# Sequence edits at the interface of a nanobody and a LIM zinc-binding protein

The target was a LIM zinc-binding domain-containing protein from Tylenchoidea.

Target sequence: MNFGCAGDPDIKNCAFCGEKVQIADKLMVDREIIHKGCFNCCYCGAKLQAGNAAMEQSFFNRYGPRWYCAGSLGNCALVPVAQKDAKLKERGLNVKKTGKAKK

Starting nanobody, numbered sequentially rather than by an antibody scheme: QWQLVESGGGLVQAGGSLRLSCTASGFTFSDLHMGWYRQTAGNEREWVALIKSDGSTNYADSVKGRFTISRDNAKNTVYLQMNSLKPEDTAVYYCTAIEWITRYRFSKYWGQGTPVTVSS

A model of the two together, with the target as the first chain:
Amino acid sequence: MNFGCAGDPDIKNCAFCGEKVQIADKLMVDREIIHKGCFNCCYCGAKLQAGNAAMEQSFFNRYGPRWYCAGSLGNCALVPVAQKDAKLKERGLNVKKTGKAKK
Amino acid sequence: QWQLVESGGGLVQAGGSLRLSCTASGFTFSDLHMGWYRQTAGNEREWVALIKSDGSTNYADSVKGRFTISRDNAKNTVYLQMNSLKPEDTAVYYCTAIEWITRYRFSKYWGQGTPVTVSS
């Protein structure tokens, strides 16, 4: 049990865009914190739902979470790694999430 | 360790047929999604077909009606039946296995590829 407001653990940087996440905009998926508005397919741009999203383990290791359509939304998760990585580079999303302040 | 062993590629005349096979070992095959991709010289690699662990299938528009993906879980094998082949189907064809690590994350494994040449 927390003994009161010992800090605000919910003010963290979005694992997707790197900007601060306010409590009202916070979404947690697969133990990662992102903006609600950042939960979109990194290939086609479609809005994602938890049951219809997937990501490459290799991208998770390199960049943090990078989400793609899966299931009924489509198969963007299945696009070859090189093509998905090229799209990430075009968007400036091919950067490792580094030790920006997690408080 | 895991293996993906492809076979069935080769030379064929336009209008002909080929059947590609890929045998997987070192996996729980019935849990895998299996697929085929292809790459032509000077172009990006292209998804061709997917068969999910539940047996449902999906195809790229360029091959619908001509190609059929199927699986035999007893033999740990996925197949791609390619009919009405055209010269533009000439490519290196890659078998892919998709293994789920969590509900959201997966690893993709590739075969070494089998070349298919369609000549006039």

All structures were predicted, and every judgement of binding was computed from their interfaces rather than measured.

1. The first variant changed phenylalanine 106 to arginine and lysine 108 to aspartate, both in the binder's CDR3, and ranked far worse than the starting design. Phe106 had rested against target Ala54, Met55, Glu56 and Ala77, forming backbone hydrogen bonds with Met55 and Gln57. Lys108 had hydrogen-bonded to the target backbone at Leu78 and Val79. The variant could not be placed reliably, perhaps because a charged arginine suited the largely nonpolar site poorly.

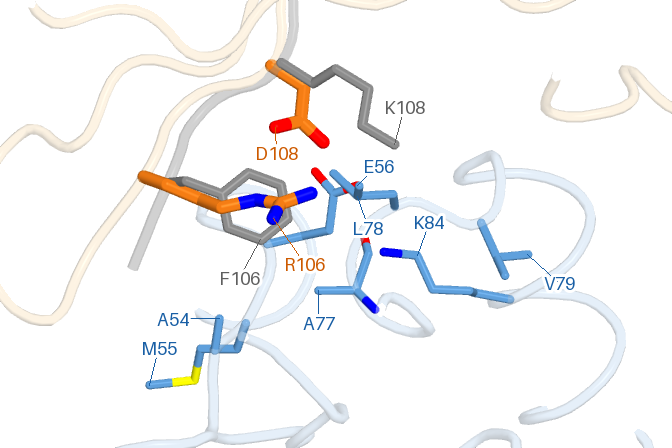
Phenylalanine 106 to arginine and lysine 108 to aspartate, overlaid on the earlier pose, with old side chains gray, new ones orange and target residues, including Met55 and Leu78, blue. Each close-up shows one of several predicted models, with close polar atoms joined by dashes; the text follows the consensus of the predictions, so the two can differ.

2. Changing tyrosine 104 to leucine and phenylalanine 106 to tryptophan in CDR3 gave a much poorer predicted binder than the starting design. Tyr104 had contacted target Val29, Asp30, Ala50 and Trp67, while its backbone paired with that of Met55. Both replacements were hydrophobic, yet no dependable binding geometry emerged, suggesting that shape mattered as well as hydrophobicity along this stretch.

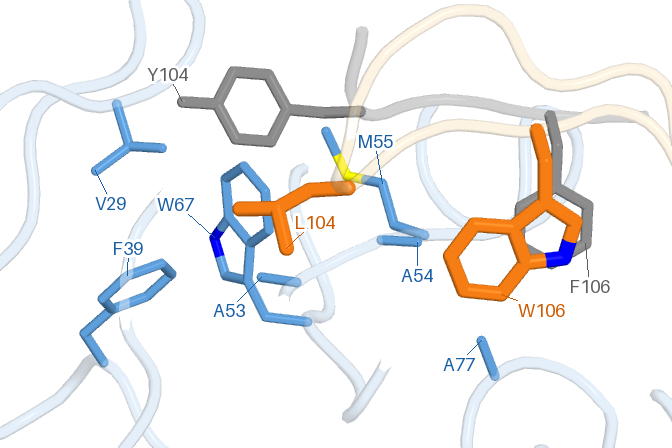
Tyrosine 104 to leucine and phenylalanine 106 to tryptophan, overlaid on the earlier pose near target Val29, Met55 and Trp67.

3. With leucine 50 to phenylalanine in CDR2 and tryptophan 100 to proline in CDR3, the nanobody came out far behind the starting design in the prediction. Leu50 had made no consistent target contact, whereas Trp100 had lain against target Ala54. The new complex was uncertain. Proline may have distorted the loop as well as removing an aromatic surface, although the larger residue at position 50 could also have contributed.

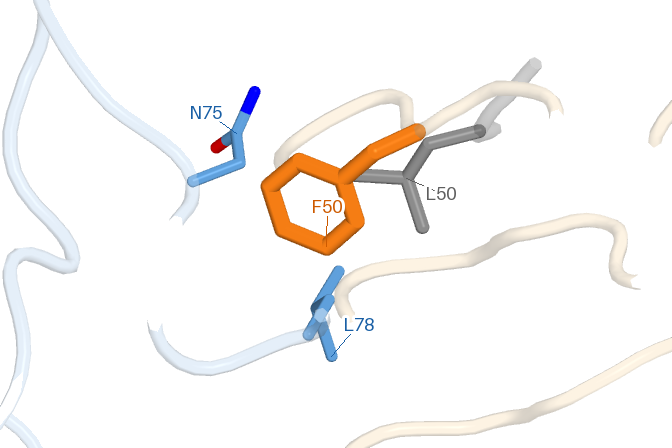
Leucine 50 to phenylalanine, shown with target Asn75 and Leu78.

4. This variant combined asparagine 58 to leucine in CDR2 with tyrosine 104 to arginine and phenylalanine 106 to serine, and ranked far below the starting design. Asn58 had lacked a stable partner on the target, but both aromatic rings had been well engaged. Exchanging them for a charged and a small polar side chain plausibly removed important packing, though the model was too uncertain to show new contacts.

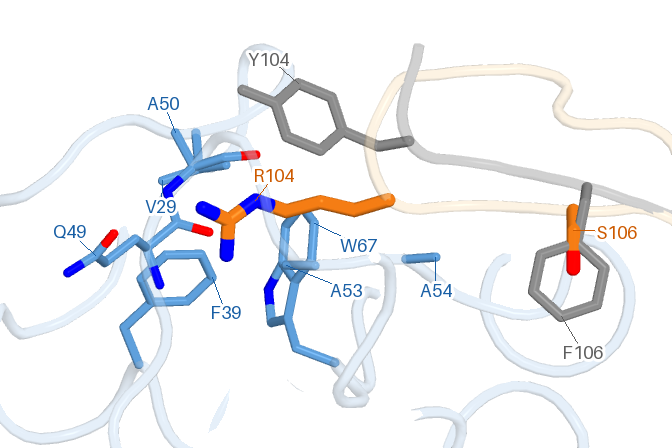
Tyrosine 104 to arginine and phenylalanine 106 to serine, superimposed on the earlier pose beside target Val29, Ala54 and Trp67.

5. The edits lysine 52 to glutamine in CDR2, and threonine 102 to serine and lysine 108 to histidine in CDR3, produced a far poorer predicted binder than the starting design. Lys52 had made no persistent contact, and Thr102 had only grazed target Asp30. Histidine may have been too short to reproduce the hydrogen bonds of Lys108, but without a reliable placement the contacts did not explain so large a loss.

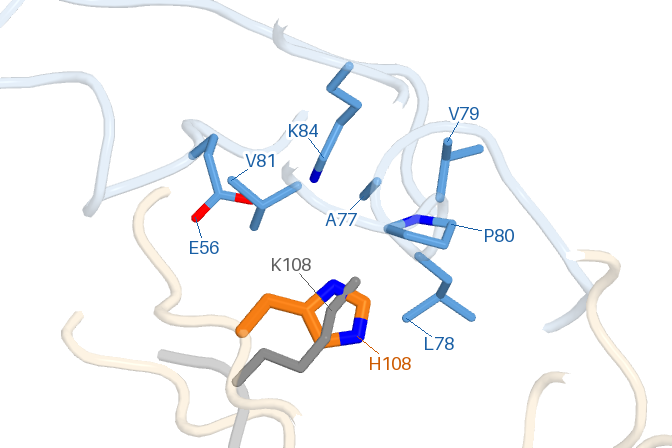
Lysine 108 to histidine among target Glu56, Leu78, Val79 and Lys84.

6. Leucine 50 to isoleucine, together with phenylalanine 106 to leucine, ranked much worse than the starting design. Although both edits preserved nonpolar character, the binder's position on the target became uncertain. Since Leu50 had no regular contact to lose, the likelier explanation was that leucine could not replace the flat ring lying against target Ala54, Met55, Glu56 and Ala77. An effect of isoleucine was not excluded.

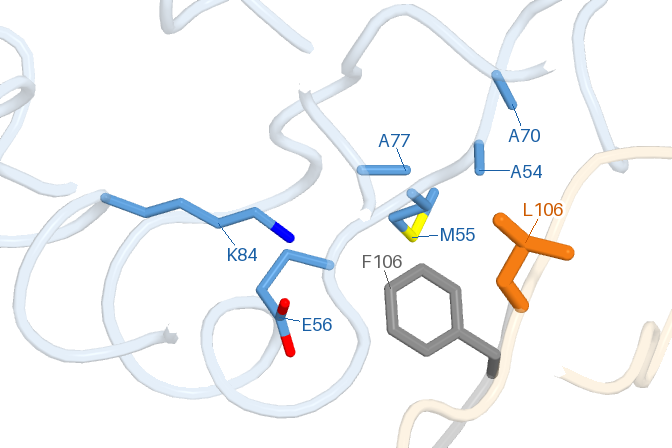
Phenylalanine 106 to leucine, with target Ala54, Met55, Glu56 and Ala77.

7. Pairing lysine 52 to glutamine with tyrosine 104 to tryptophan left the variant far behind the starting design in the prediction. Of the two original residues, only Tyr104 had consistently touched the target, and no trustworthy complex was obtained after the edits. The larger indole may have fitted poorly beside target Val29, Asp30 and Trp67, although the glutamine edit, shared with variant 5, remained another candidate.

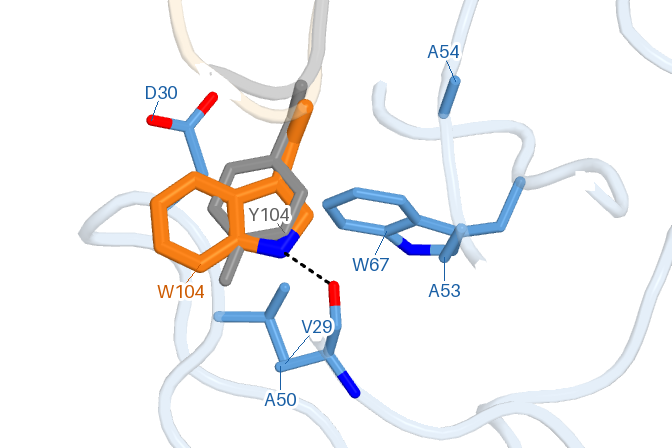
Tyrosine 104 to tryptophan beside target Val29, Asp30, Ala50 and Trp67.

8. A variant carrying asparagine 58 to glutamine and lysine 108 to tyrosine was a much poorer predicted binder than the starting design. Lys108 had sat close to target Lys84, so removing its charge might have relieved repulsion, but it had also donated hydrogen bonds to the target backbone. A rigid ring may have been awkward there. The modelled arrangement was too doubtful to separate this from the edit at position 58.

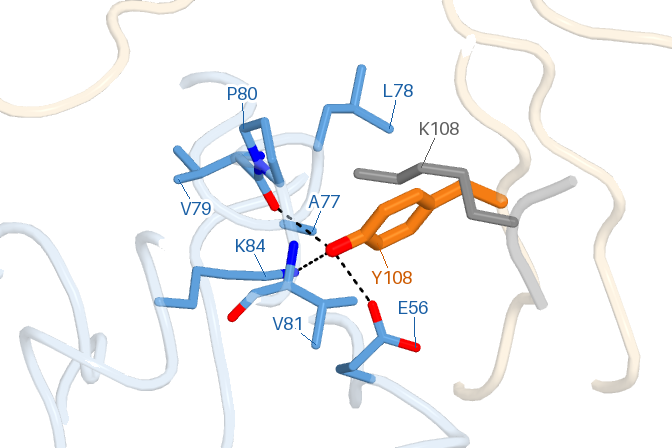
Lysine 108 to tyrosine, shown with target Glu56, Leu78, Val79 and Lys84.

9. Changing tyrosine 104 to alanine and phenylalanine 106 to leucine gave a variant that ranked far worse than the starting design. The edits removed both rings from the segment that had paired with the backbone of target Met55 and Gln57, and no reliable complex remained. The leucine edit was shared with variant 6, which cast suspicion on it, although neither variant tested it alone.

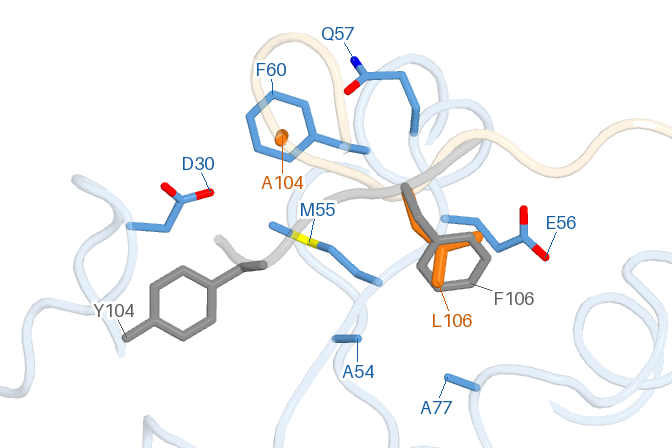
Tyrosine 104 to alanine and phenylalanine 106 to leucine, overlaid on the earlier pose near target Asp30, Met55 and Ala77.

10. Leucine 50 to valine was combined with arginine 103 to lysine and serine 107 to aspartate in CDR3, and the variant came out ahead of the starting design in the prediction. Unlike leucine, Val50 settled against target Leu78, and framework Trp47 gained contact with target Asn75. Lys103 only brushed target Ala53, as Asp107 did Gln57 and Ser58, while Lys108 lost its hydrogen bond to target Leu78. Better nonpolar packing was a plausible explanation, though no edit was isolated. All three were carried forward.

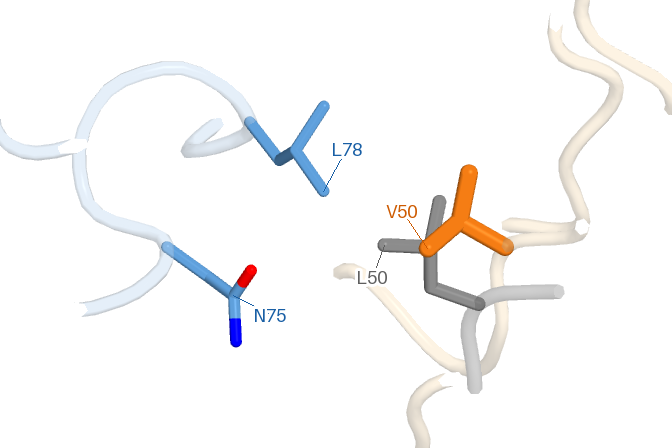
Leucine 50 to valine, shown with target Asn75 and Leu78.

11. Adding histidine 33 to tyrosine in CDR1 and lysine 108 to isoleucine yielded a better predicted binder than variant 10, the best design so far. Position 33 had no regular target contact before or after. In variant 10, Lys108 had formed a salt bridge with target Glu56 while lying near the like charge of Lys84. Isoleucine instead packed against Glu56, and binder Arg105 gained packing against target Gln57. Relief of repulsion may have outweighed the lost salt bridge, but the aspartate, histidine and tyrosine variants suggested that removing lysine was not sufficient. Both edits were kept.

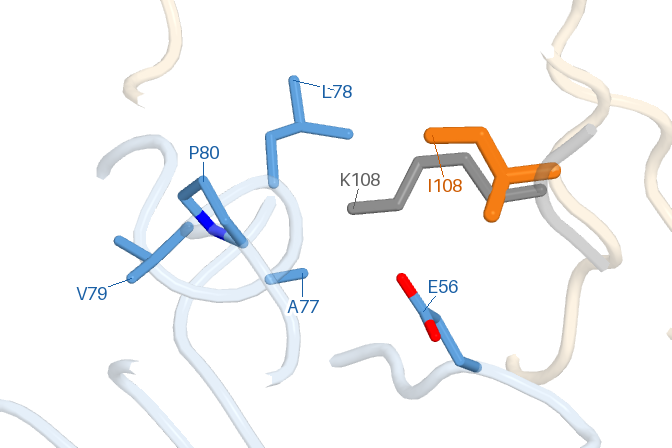
Lysine 108 to isoleucine near target Glu56, Ala77 and Leu78.

12. With asparagine 58 to leucine and tyrosine 104 to alanine, the design ranked better than variant 11. Leu58 lightly touched target Asn75 and Leu78. Ala104 gave up the ring's contacts with target Val29, Ala50 and Ala53, but sat against Asp30 and Trp67 and retained the backbone bond to Met55. Packing by binder Arg105 moved from target Gln57 to Asp30, and Ile108 loosened from target Glu56. The ring at position 104 was thus dispensable here, pointing further to position 106 as the difficulty in variants 4 and 9. Both edits entered the best design so far.

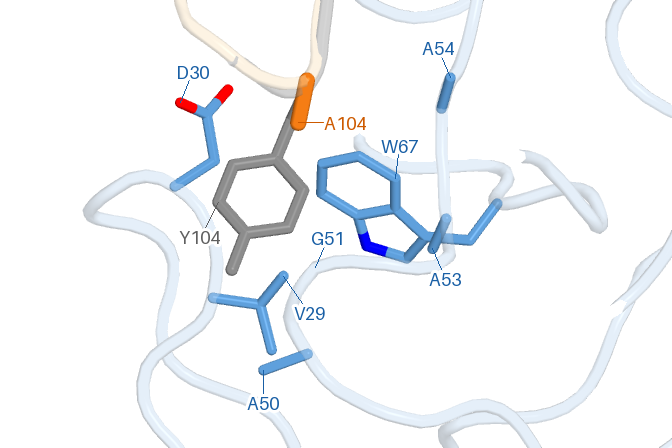
Tyrosine 104 to alanine among target Val29, Asp30, Ala50, Ala53 and Trp67.

13. The CDR3 edits isoleucine 101 to asparagine and arginine 105 to phenylalanine put the variant far behind variant 12 in the prediction. Ile101 had leaned on target Gln57. Arg105 had formed a salt bridge with target Asp30 and a hydrogen bond with Gln57, while also lying against Met55 and Phe60. Phenylalanine could supply neither polar interaction, which may explain why no credible complex formed, although the change at position 101 could have added to the loss.

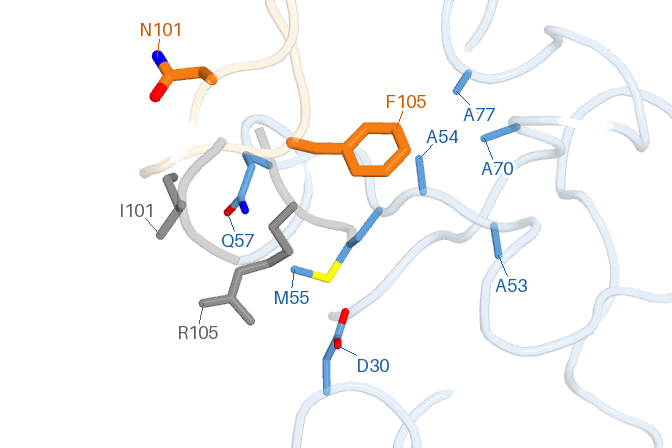
Isoleucine 101 to asparagine and arginine 105 to phenylalanine, with target Asp30, Met55 and Gln57.

14. Valine 50 to isoleucine, tryptophan 100 to leucine and threonine 102 to valine together made a much poorer predicted binder than the best design so far. Val50 had contacted target Leu78, Trp100 had met target Ala54, and Thr102 had by this stage acquired a hydrogen bond to target Asp30. The variant's placement was unreliable. Valine resembles threonine in shape but lacks its hydroxyl, so a lost hydrogen bond may have compounded altered packing at the other sites.

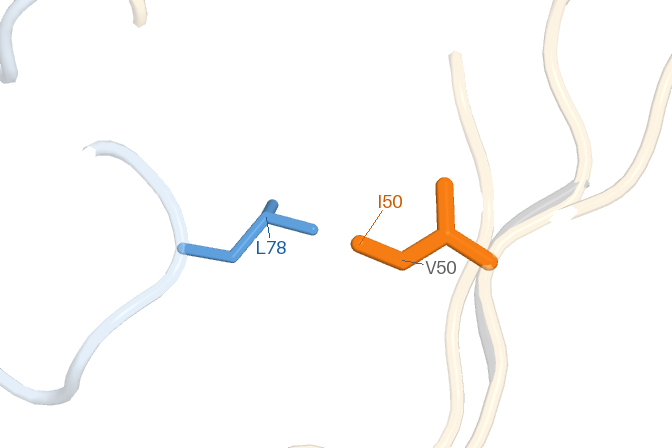
Valine 50 to isoleucine, superimposed on the earlier pose beside target Leu78.

15. Changing leucine 58 to tryptophan and isoleucine 108 to leucine produced a variant that ranked far worse than variant 12. Trp58 lay against target Gly71, Asn75 and Leu78, where leucine had made only glancing contacts. Leu108, like isoleucine, scarcely reached target Glu56. These contacts did not account for the result, since fuller packing accompanied a poorer prediction.

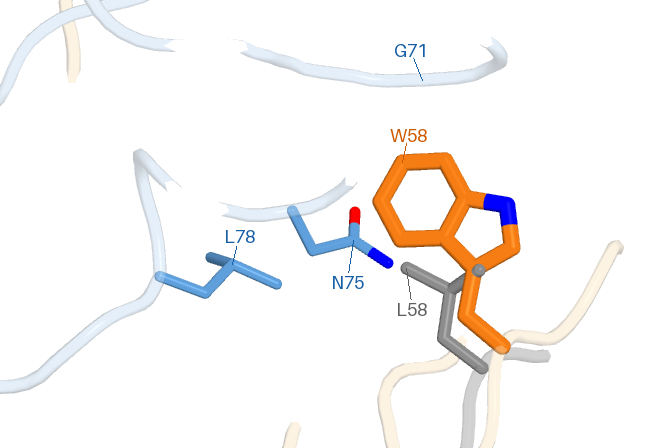
Leucine 58 to tryptophan with target Gly71, Asn75 and Leu78.

16. Three adjacent edits, alanine 104 to threonine, arginine 105 to methionine and phenylalanine 106 to threonine, came out far behind the best design so far in the prediction. This segment had supplied the backbone pairing with target Met55 and Gln57 and the salt bridge to Asp30. No new contacts could be assigned with confidence. Losing the positive charge and the aromatic ring together probably left too little to hold the segment in place.

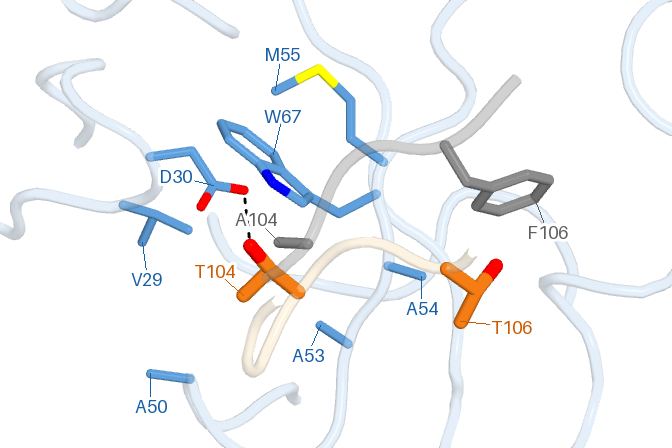
Alanine 104 to threonine and phenylalanine 106 to threonine near target Asp30, Ala54, Met55 and Trp67.

17. The variant with arginine 105 to isoleucine and phenylalanine 106 to lysine was a poorer predicted binder than variant 12. The binder shifted, and Ile105 took over the backbone bonds to target Met55 and Gln57 and the contact with Ala77 that had belonged to Phe106. Lys106 lay against target Gln57, and Trp100 gained contacts with target Ala70, Ala77 and Leu78. Target Asp30, however, lost its salt bridge and its contacts with binder Thr102 and Ala104. The rearrangement suggested that the site near Ala77 preferred a nonpolar occupant.

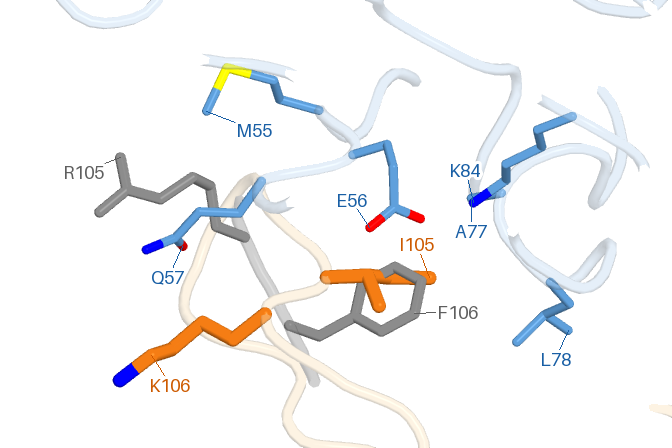
Arginine 105 to isoleucine and phenylalanine 106 to lysine, with the old binder overlaid on the new pose near target Met55, Gln57 and Ala77.

18. Tryptophan 100 to isoleucine and alanine 104 to tryptophan, made together, ranked much worse than the best design so far. Ile100 did not maintain the contact with target Ala54. Trp104 kept the backbone bond to target Met55 and spread across Val29, Asp30, Ala50 and Ala53, but no longer packed against Trp67, while binder Asp107 gained packing against target Gln57. Either the added contacts failed to compensate for losing Trp100, or bulk at position 104 was itself unfavorable.

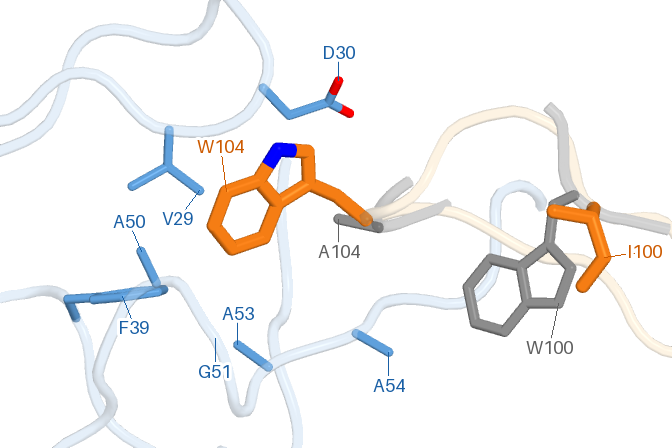
Tryptophan 100 to isoleucine and alanine 104 to tryptophan, with target Val29, Asp30, Ala50, Ala53 and Ala54.

19. Combining isoleucine 98 to tryptophan, alanine 104 to leucine and aspartate 107 to leucine in CDR3 gave a far poorer predicted binder than variant 12. Ile98 and Asp107 had only skimmed target Leu78 and Gln57, respectively, whereas Ala104 had fitted against target Asp30 and Trp67. The added hydrophobic bulk may have crowded or reshaped the loop, but the uncertain complex did not reveal which edit was responsible.

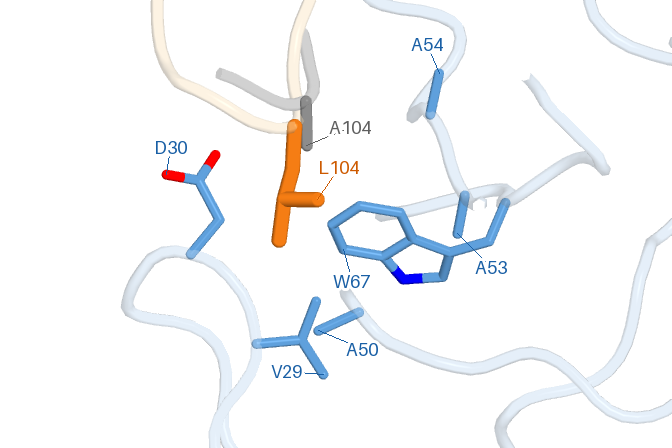
Alanine 104 to leucine beside target Val29, Asp30 and Trp67.

The best design overall was variant 12, which ranked far better than the starting nanobody and had a confidently predicted interface. It carried Tyr33, Val50, Leu58, Lys103, Ala104, Asp107 and Ile108 from variants 10 to 12.

Final sequence: QWQLVESGGGLVQAGGSLRLSCTASGFTFSDLYMGWYRQTAGNEREWVAVIKSDGSTLYADSVKGRFTISRDNAKNTVYLQMNSLKPEDTAVYYCTAIEWITKARFDIYWGQGTPVTVSS

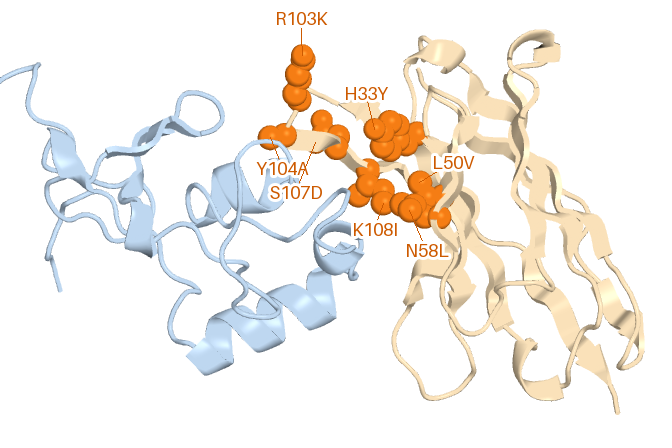
The whole final complex, with the target pale blue, the binder pale orange and side chains differing from the start shown as orange spheres.

The predictions favored a binder whose CDR3 paired its backbone, at positions 104 and 106, with target Met55 and Gln57. Within that segment they favored phenylalanine at 106 for the surface around target Ala54, Met55 and Ala77, and arginine at 105 to reach target Asp30 and Gln57, while alanine sufficed at 104. Support came from aromatic Trp100 against target Ala54, aliphatic Ile101 against Gln57 and hydrogen-bonding Thr102 at Asp30. A second patch, spanning target Asn75, Leu78, Pro80 and Gln83, was held by framework Tyr37, Glu44, Arg45 and Trp47, none of which was edited, together with the small nonpolar Val50. Leucine at binder position 58 and isoleucine at 108 were also favored, though each only in combination with another edit.

The predictions argued against replacing binder Trp100, Arg105 or Phe106, since every variant that did so fell behind. They likewise gave no support to residues larger than valine at 50, or to tryptophan at 58 or 104, even where the tryptophan added contacts. Because every variant carried several edits, these preferences remained inferences about each position.